Reshaping a minibinder against ACR from Rhodobacterales

The surface of ACR that this binder covers is a mix of strand, loop and a little helix, where aromatic side chains lie among charged ones. The binder, 66 residues long, meets it mainly with its third helix and the loop that follows.

The target sequence: MTRTALFSFLTTIATATAAFSACSETHVDLKGDWGQARFMVEVADDPAERSQGLMNRENMARSAGMLFVYEFPQRVAFWMRNTLIPLDMIFLDDTGTVQRVHENAIPLDETAIPGGDNIQYVLEINAGLAALYGIDEGTVLRHPSIGENAVWGCKDEN

The starting binder: QFDPAELAAFLAERMSEDEFKELIKFLMKKADENGDEELTNALFTIYAHYMYRKNGLPGRVPMFEF

Co-folded model of the target and the binder:
């Protein structure tokens, strides 16, 4: 009886650990020398969704964000037109590696914010969180949308 | 002080989209050759305003390919 209950408990722990590490469309994981973080995301992966972005949203949950997905790496720039939420913008190459972080984008500012020349993914989160976690160049992001060149892949199901 | 939105509005009434893209492409190349990040940022801002005014899109995120 005691040994059966202990085995069931260990199985539950292993299952929970695997589920916690799984990739999902609904979140991104980031890691670097600073540690790890998870954000719950909406994915913008077509021109209409990307153009809309987080425009006209009055607020966003602290651990929420938006992942912008492009079909190929390209030169990108973002702006805060019609965007009411202060944001950090995190620009990633085709491997899911952070190339640039723009902190504290100003609501409604129509000045373009350059992201770089070889950007395929952009993560927008609430302003201040990049600095709080230490998210910087070289941080890697994991999400099912990162293609075959991902540095931190989903296929292993950690 | 230069206002990118006013310049974009002026160009949108006088230049076709094809002419505008060729002008921006040329100027961006010059900015890149000189390492002129301020000009690069201004050109991105002008591009975003032009495309918004010309196409009427409520879009937030300008993106262009050179």
């Amino acid at each position: 009886m005691t040994r059966t209950a202990l085995f069931s408990f260990l199985t539950t722990i292993a299952t929970a650990t695997a589920a916690f590490s799984a990739c999902s469309e609904t979140h991104v994981d980031l890691k670097g020398d600073w540690g790890q973080a998870r954000f719950m995301v909406e994915v913008a992966d077509d021109p209409a969704e990307r153009s809309q972005g987080l425009m006209n949203r009055e607020n966003m949950a602290r651990s929420a964000g938006m992942l912008f997905v492009y079909e190929f790496p390209q030169r990108v720039a973002f702006w805060m037109r019609n965007t009411l939420i202060p944001l950090d913008m995190i620009f990633l190459d085709d491997t899911g590696t952070v190339q640039r972080v723009h902190e504290n984008a100003i609501p409604l500012d129509e000045t373009a914010i350059p992201g770089g020349d070889n950007i395929q993914y952009v993560l927008e989160i609430n302003a201040g969180l990049a600095a709080l976690y230490g998210i910087d160049e070289g941080t890697v992001l994991r999400h099912p949308s990162i293609g075959e060149n991902a540095v931190w892949g989903c296929k292993d199901e950690n | 002080q230069f206002d990118p939105a006013e310049l974009a509005a002026f160009l949108a009434e006088r230049m076709s989209e094809d002419e505008f893209k060729e002008l921006i492409k040329f100027l961006m190349k010059k900015a890149d050759e000189n390492g002129d990040e301020e000009l690069t940022n201004a050109l991105f801002t002008i591009y975003a305003h032009y495309m918004y005014r010309k196409n009427g899109l409520p879009g937030r995120v300008p993106m262009f390919e050179f």

Every structure and every shift in binding here is computed rather than measured. At each step a script makes one or more changes to the baseline, the best design so far.

Is the version with D32N, Y52F, F64Y and E65P a better binder than the starting design? No, it is predicted to be poorer. In the baseline, binder Asp32 on the second helix forms a salt bridge with target Arg75, and binder Tyr52 on the third hydrogen-bonds to target Arg81. The two loop positions contribute little. Removing the charge and the hydroxyl could cost both bonds, but the variant has no reliable pose to confirm this.

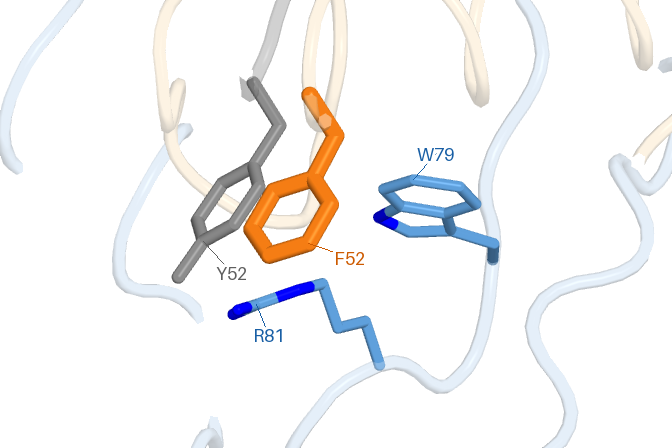
Y52F beside target Trp79 and Arg81, with the old side chain in gray, the new one in orange and the target's residues in blue. Each close-up shows one of several predicted models, with close polar atoms joined by dashes; the text goes by what most predictions agree on, which may be fewer bonds.

Is P58F beneficial, detrimental or neutral? Neutral, by prediction. Pro58 in the binder's loop only grazes target Met55 and Asn82, and phenylalanine only grazes target Ser51 and Trp79. The ring seems to find nowhere to settle, and proline stays.

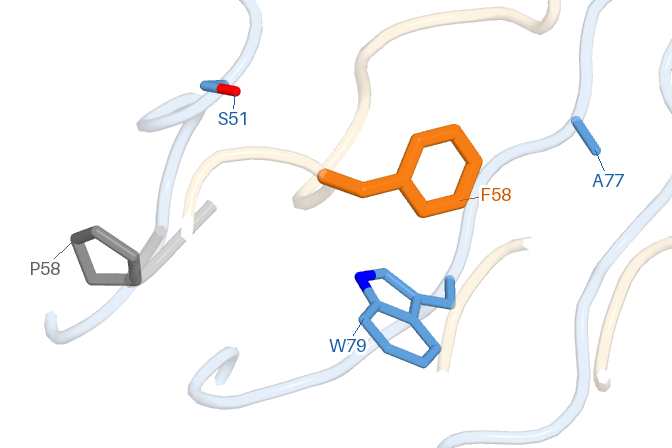
P58F near target Ser51, Ala77 and Trp79, with the old binder laid onto the new pose.

Do N41E and R60H make a stronger binder, a weaker one or no difference? A stronger one is predicted, and it becomes the baseline. On the binder's third helix, position 41 moves from target Pro114 to Thr111. In the loop, His60 keeps arginine's hydrogen bonds to the backbone of target Ser51 and Trp79, trades the salt bridge with Glu124 for a hydrogen bond, and lies against Gly53, Phe68 and Thr83. A compact ring may suit this partly aromatic spot, though either change could be responsible.

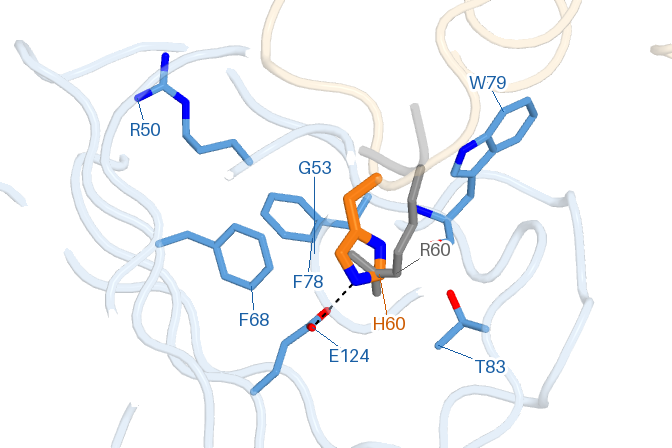
R60H among target Gly53, Phe68, Trp79, Thr83 and Glu124.

Does the binder improve with A48L, H49V and V61F? No, predicted binding is far poorer, with no dependable pose. Binder Ala48 and His49 both rest on target Trp79 in the baseline, His49 also meets target Glu110, and the loop's Val61 makes only light contact. Branched side chains may fit badly around the tryptophan, but the three effects cannot be separated.

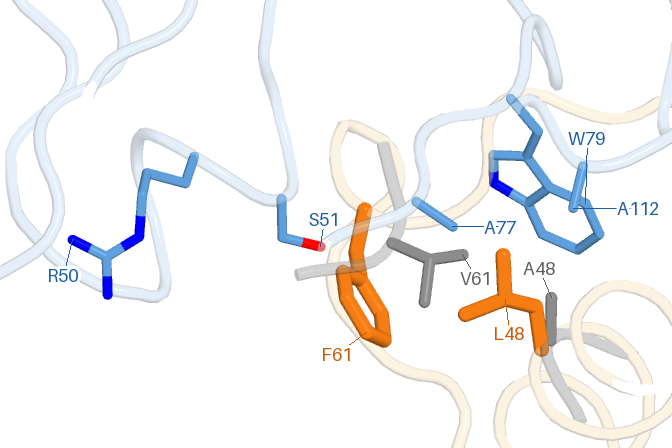
V61F and A48L near target Ala77, Trp79 and Ala112, with the variant laid onto the earlier design's pose.

Which label fits E41V, A48I, H49A and G59M together? Strongly detrimental, the prediction says, and the placement is uncertain. The set alters the binder's contact with target Thr111 and both of those helix contacts with Trp79. It also adds bulk at binder Gly59, whose backbone hydrogen-bonds to the same tryptophan. Glycine allows turns that other residues resist, so loop strain is one possible cause.

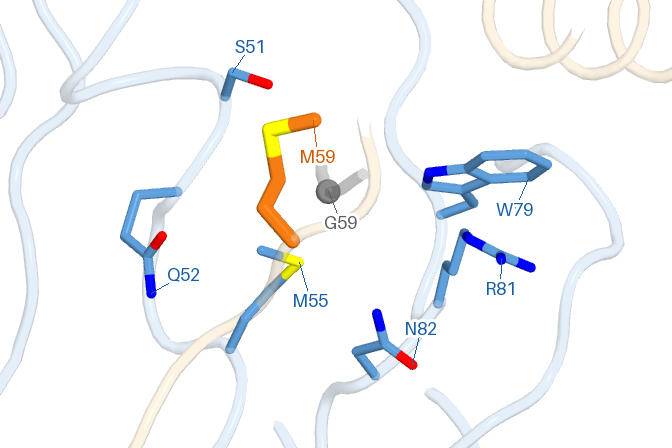
G59M near target Ser51, Met55 and Trp79, with the variant laid onto the earlier design's pose.

Where do E41Y, T45H, A48I and P58V fall: stronger, weaker or unchanged? Much weaker in the model, again without a trustworthy pose. Binder Thr45 had hydrogen-bonded to the backbone of target Ala112, and Pro58 had rested on target Met55. Three larger side chains along one helix face might hold it off the target.

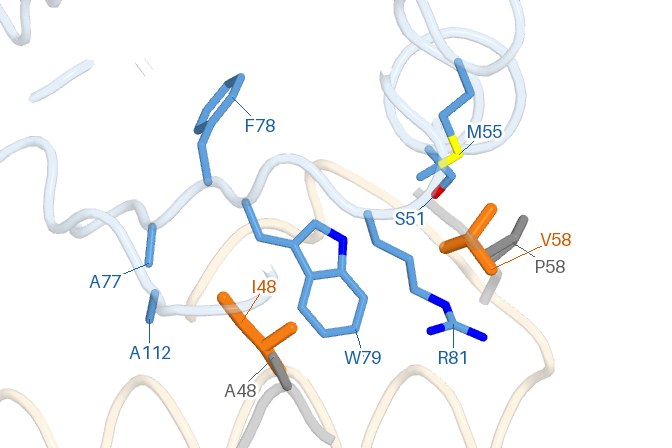
P58V and A48I with target Met55, Trp79 and Ala112.

Would F44Y, L57I, V61K and M63Y beat the baseline? No, they are expected to bind less well. Binder Phe44 had covered target Arg75, Ala77 and Pro114, and Met63 had touched target Gln74, while Leu57 and Val61 did little. A hydroxyl or a charge could be awkward on the greasy parts of this surface, but the pose is too uncertain to tell.

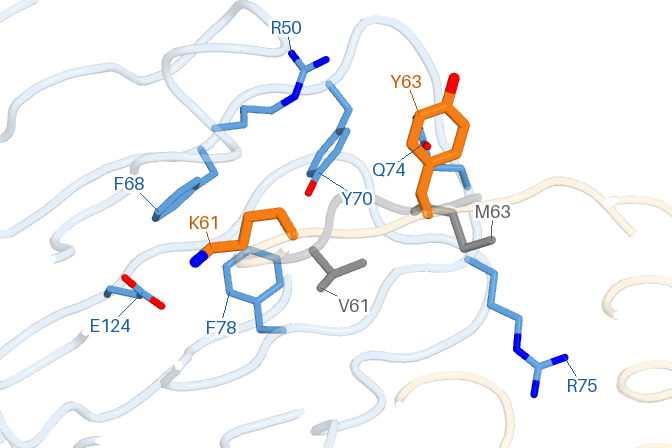
V61K and M63Y near target Tyr70, Gln74, Arg75 and Phe78.

Are F44M, A48M, P62N and M63F helpful, harmful or neutral? Helpful, according to the prediction, and all four carry forward. Binder Met44 keeps phenylalanine's contacts, while Met48 reaches beyond target Trp79 to Ala77, Phe78 and Ala112. Methionine is unbranched and flexible, which may let it fill space that alanine left open.

The loop gains too. Binder Asn62 hydrogen-bonds to target Gln74, where proline had no lasting contact. Binder Phe63 pairs backbone to backbone with target Arg75 and lies along Val76 and Ala77, and the unchanged Phe64 picks up target Phe72 and Gln74. The credit belongs to the set.

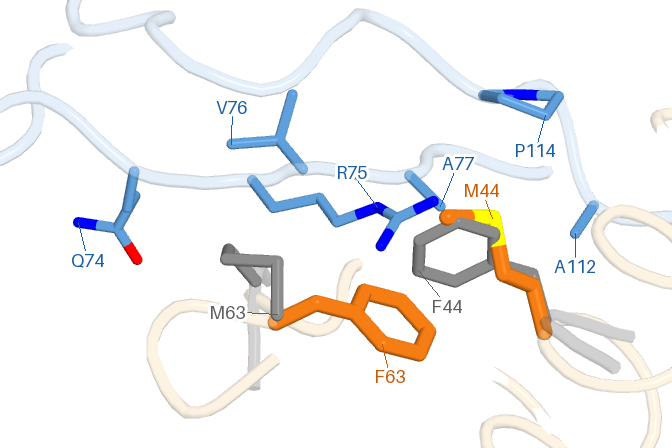
F44M and M63F with target Arg75, Val76, Ala77 and Pro114.

Does Y52H strengthen binding, weaken it or leave it alone? Predicted binding stays about level. Like tyrosine, binder His52 leans on target Arg81 and hydrogen-bonds to it, and it adds contact with Trp79. Either polar ring seems able to do the job, and the baseline keeps tyrosine.

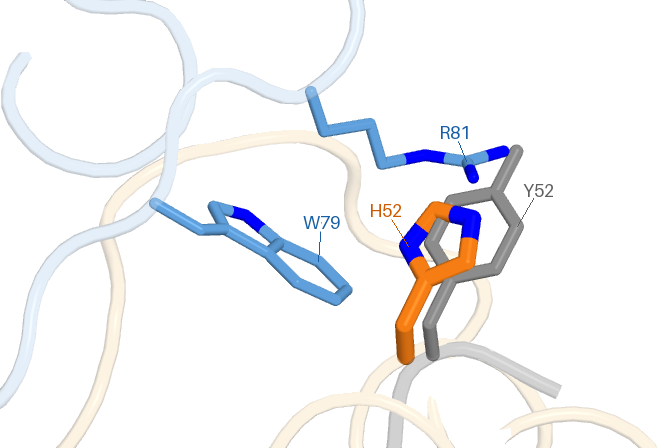
Y52H beside target Trp79 and Arg81.

Is the T45R version the better binder? No, it is modelled as far poorer, with no convincing pose. Binder Thr45 sits close enough to hydrogen-bond to the backbone of target Ala112. A long, charged arginine probably cannot fit where that short side chain does.

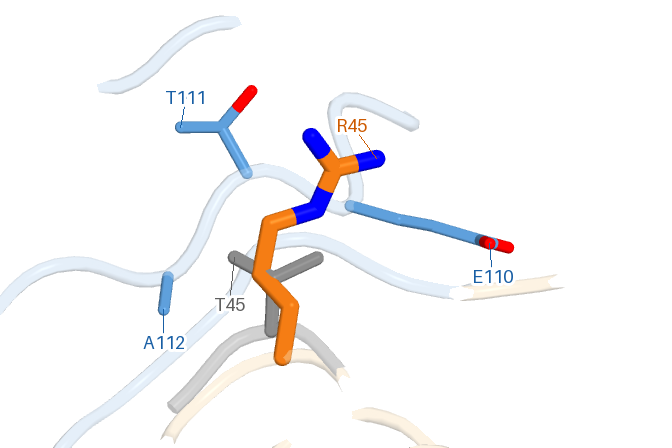
T45R near target Glu110, Thr111 and Ala112.

Is H49E a benefit, a detriment or neither? A large predicted detriment. Binder Glu49 stays on target Trp79 and even gains a salt bridge with Arg81. However, it puts a negative charge near target Glu110, which histidine had rested against, and binder Tyr52 loses its hydrogen bond to Arg81. Repulsion and the lost bond plausibly outweigh the new bridge.

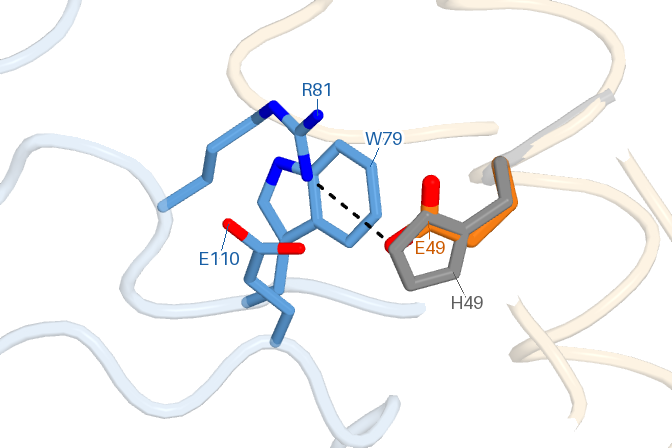
H49E with target Trp79, Arg81 and Glu110.

Stronger, weaker or the same with E41I? Stronger, by prediction, making this the baseline. Binder position 41 leaves target Thr111 for Pro114, whose nonpolar ring is a natural partner for isoleucine. That match seems to outweigh losses in the binder's loop, including the hydrogen bond from Asn62 to target Gln74.

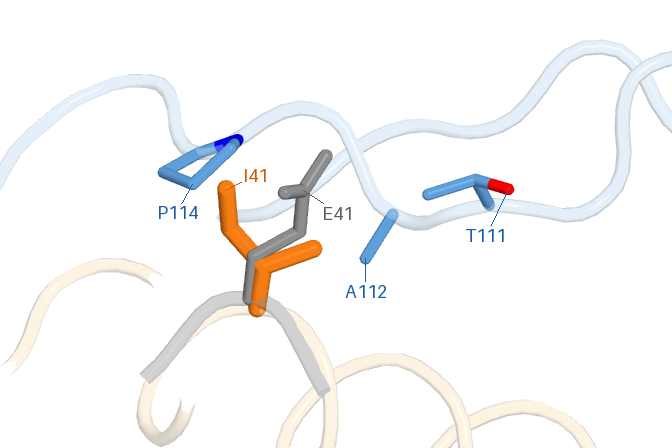
E41I near target Thr111, Ala112 and Pro114.

Does H60P give a better binder? No, the two are predicted to be on par. Binder His60 now lies on target Phe68 and Phe78, whereas proline touches Ser51 and Phe78, and neighboring binder Gly59 gains backbone hydrogen bonds to Ser51. The exchange looks even, so histidine remains in the baseline.

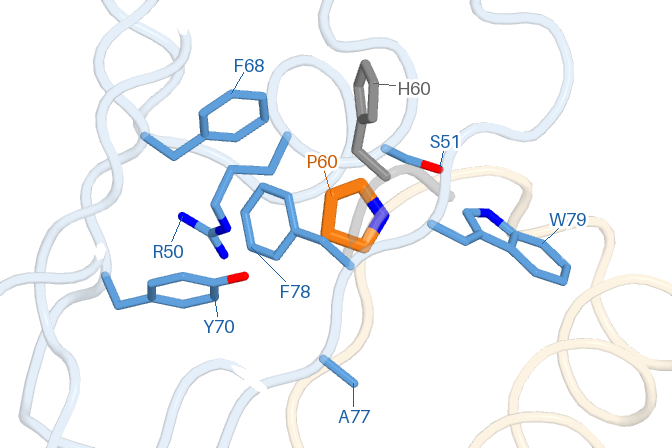
H60P near target Ser51, Phe68 and Phe78.

How should H60P be labelled when V61F and F64N join it? Beneficial in the model, and all three are kept. Binder Pro60 nestles against target Arg50, Phe68 and Phe78. Where valine hardly made contact, Phe61 rests on target Trp79 and pairs its backbone with Ala77. Binder Asn64 trades phenylalanine's packing on target Arg75 for a hydrogen bond to that residue's backbone and contact with Gln74.

Binder Pro58, Gly59 and His49 also gain hydrogen bonds, though both helix methionines lose target Ala77. Proline alone was neutral, so the gain probably needs one or both of its companions. V61F also appeared in an earlier, poorly ranked set, a reminder that a group's result is no verdict on each member.

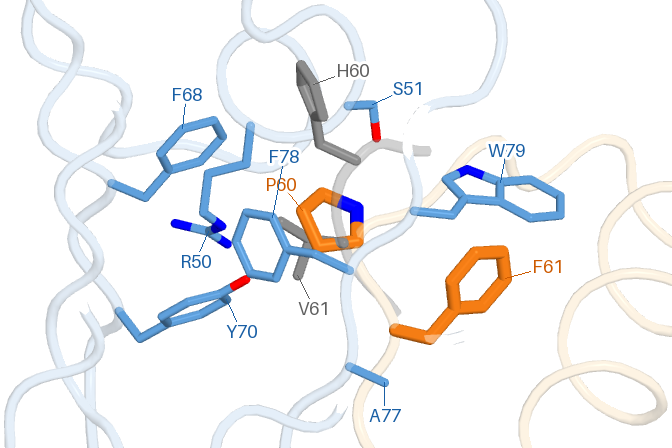
H60P and V61F with target Arg50, Phe68, Ala77, Phe78 and Trp79.

Does M44H bind more strongly, more weakly or about the same? Far more weakly, the model suggests, and it yields no reliable pose. Binder Met44 lies against target Arg75 and Pro114, as phenylalanine once did. This spot appears to favor a nonpolar side chain over a polar ring.

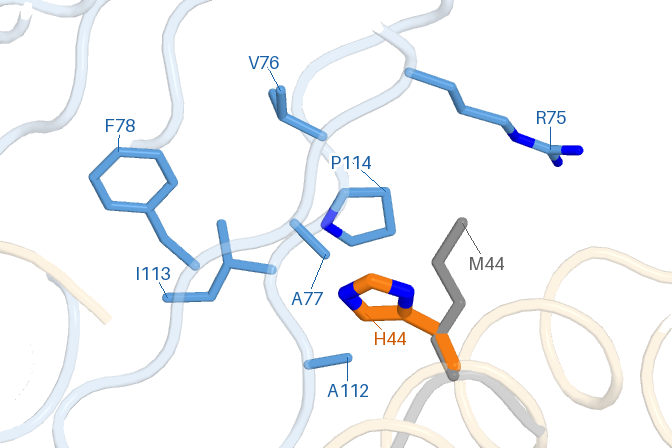
M44H near target Arg75, Ala77 and Pro114, with the variant laid onto the earlier design's pose.

Is the version with M48V, H49K and N62L an improvement? No, its predicted binding is far poorer. The shorter binder Val48 keeps target Trp79 but loses Ala112. Binder Lys49 forms a salt bridge with target Glu110, giving up histidine's contact with Trp79 and its hydrogen bond to the Glu110 backbone. Binder Leu62 adds target Tyr70, while Asn64 loses its bond to the target backbone. Thinner packing around the tryptophan may be part of the cost.

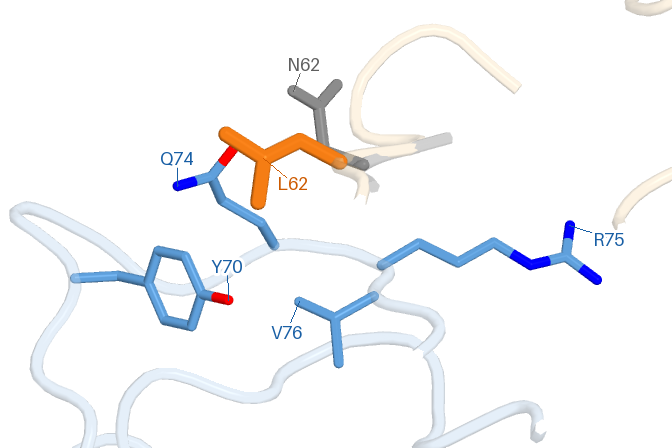
N62L beside target Tyr70, Gln74 and Arg75.

Are I41N, Y52F and F63K beneficial, detrimental or neutral? Heavily detrimental, as computed. Binder Asn41 only brushes target Pro114, and Phe52 keeps its packing but cannot hydrogen-bond to target Arg81. Binder Lys63 loses both the backbone pairing with target Arg75 and the contact with Ala77, while Pro58 and Gly59 lose their hydrogen bonds. Helix and loop both seem to loosen, despite a little new packing elsewhere.

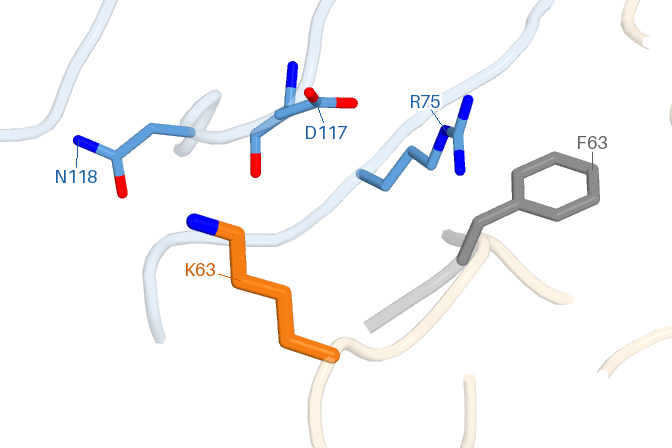
F63K near target Arg75, Asp117 and Asn118, with the old binder laid onto the new pose.

Do H49Q, P60W, F61Y and F63W leave binding stronger, weaker or unchanged? Much weaker is the prediction. Binder Gln49 still reaches target Trp79 and Glu110, but the loop largely comes away. Binder Trp60 only skims target Ser51, Tyr61 has no lasting contact, and Trp63 touches target Arg75 without the backbone pairing. The larger rings may be too bulky for the loop to lie flat.

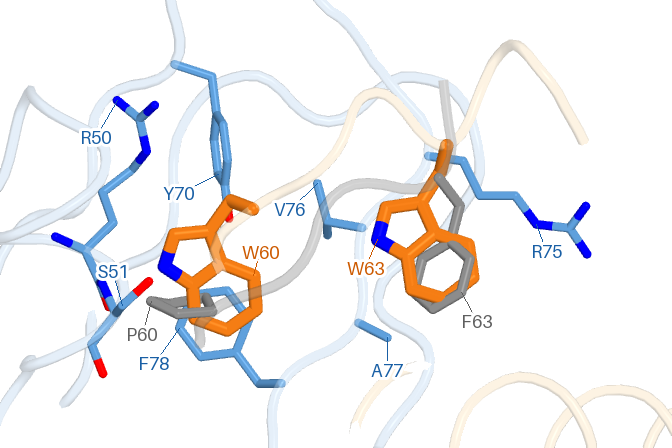
P60W and F63W near target Ser51, Arg75, Ala77 and Phe78, with the old binder laid onto the new pose.

The best design overall carries N41I, F44M, A48M, R60P, V61F, P62N, M63F and F64N. It is predicted to bind far better than the start, and its modelled interface is a confident one.

Its sequence: QFDPAELAAFLAERMSEDEFKELIKFLMKKADENGDEELTIALMTIYMHYMYRKNGLPGPFNFNEF

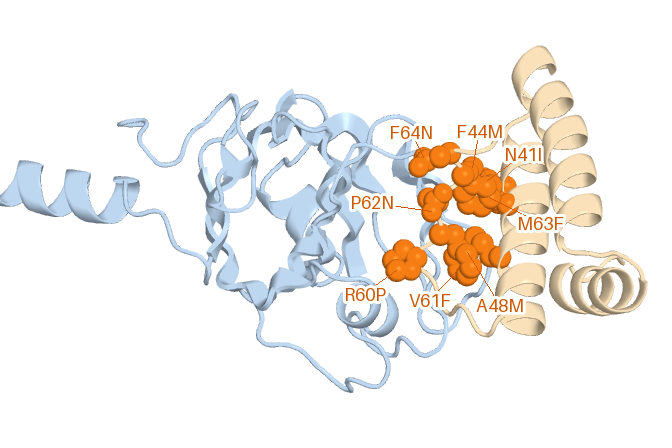
The whole final complex, with the target in pale blue, the binder in pale orange and the side chains that differ from the start as orange spheres.

What does this target want? On the binder's third helix, the predictions favor nonpolar side chains at 41 and 44 against target Pro114, a small hydrogen-bonding threonine at 45 by target Ala112, and histidine at 49 against target Trp79 and Glu110. Position 52 suits a polar ring, tyrosine or histidine, that can bond to target Arg81. Methionine at 48 reaches Trp79 and Ala112, though it was never tested alone, and binder Asp32 retains its salt bridge with target Arg75.

In the binder's loop, the predictions favor a backbone that can hydrogen-bond along the target: Pro58 and Gly59 to Trp79 and Ser51, and Phe61 and Phe63 to Ala77 and Arg75. A compact ring fits binder position 60, and asparagines at 62 and 64 sit against target Gln74.

The clearest things to avoid, each tested alone, are histidine at binder position 44, arginine at 45 and glutamate at 49. Branched residues at 48, and lysine or larger rings at 60, 61 and 63, are also suspect, but appeared only alongside other changes. A new salt bridge is no guarantee either, since both designs that gained one at 49 are predicted to bind far worse.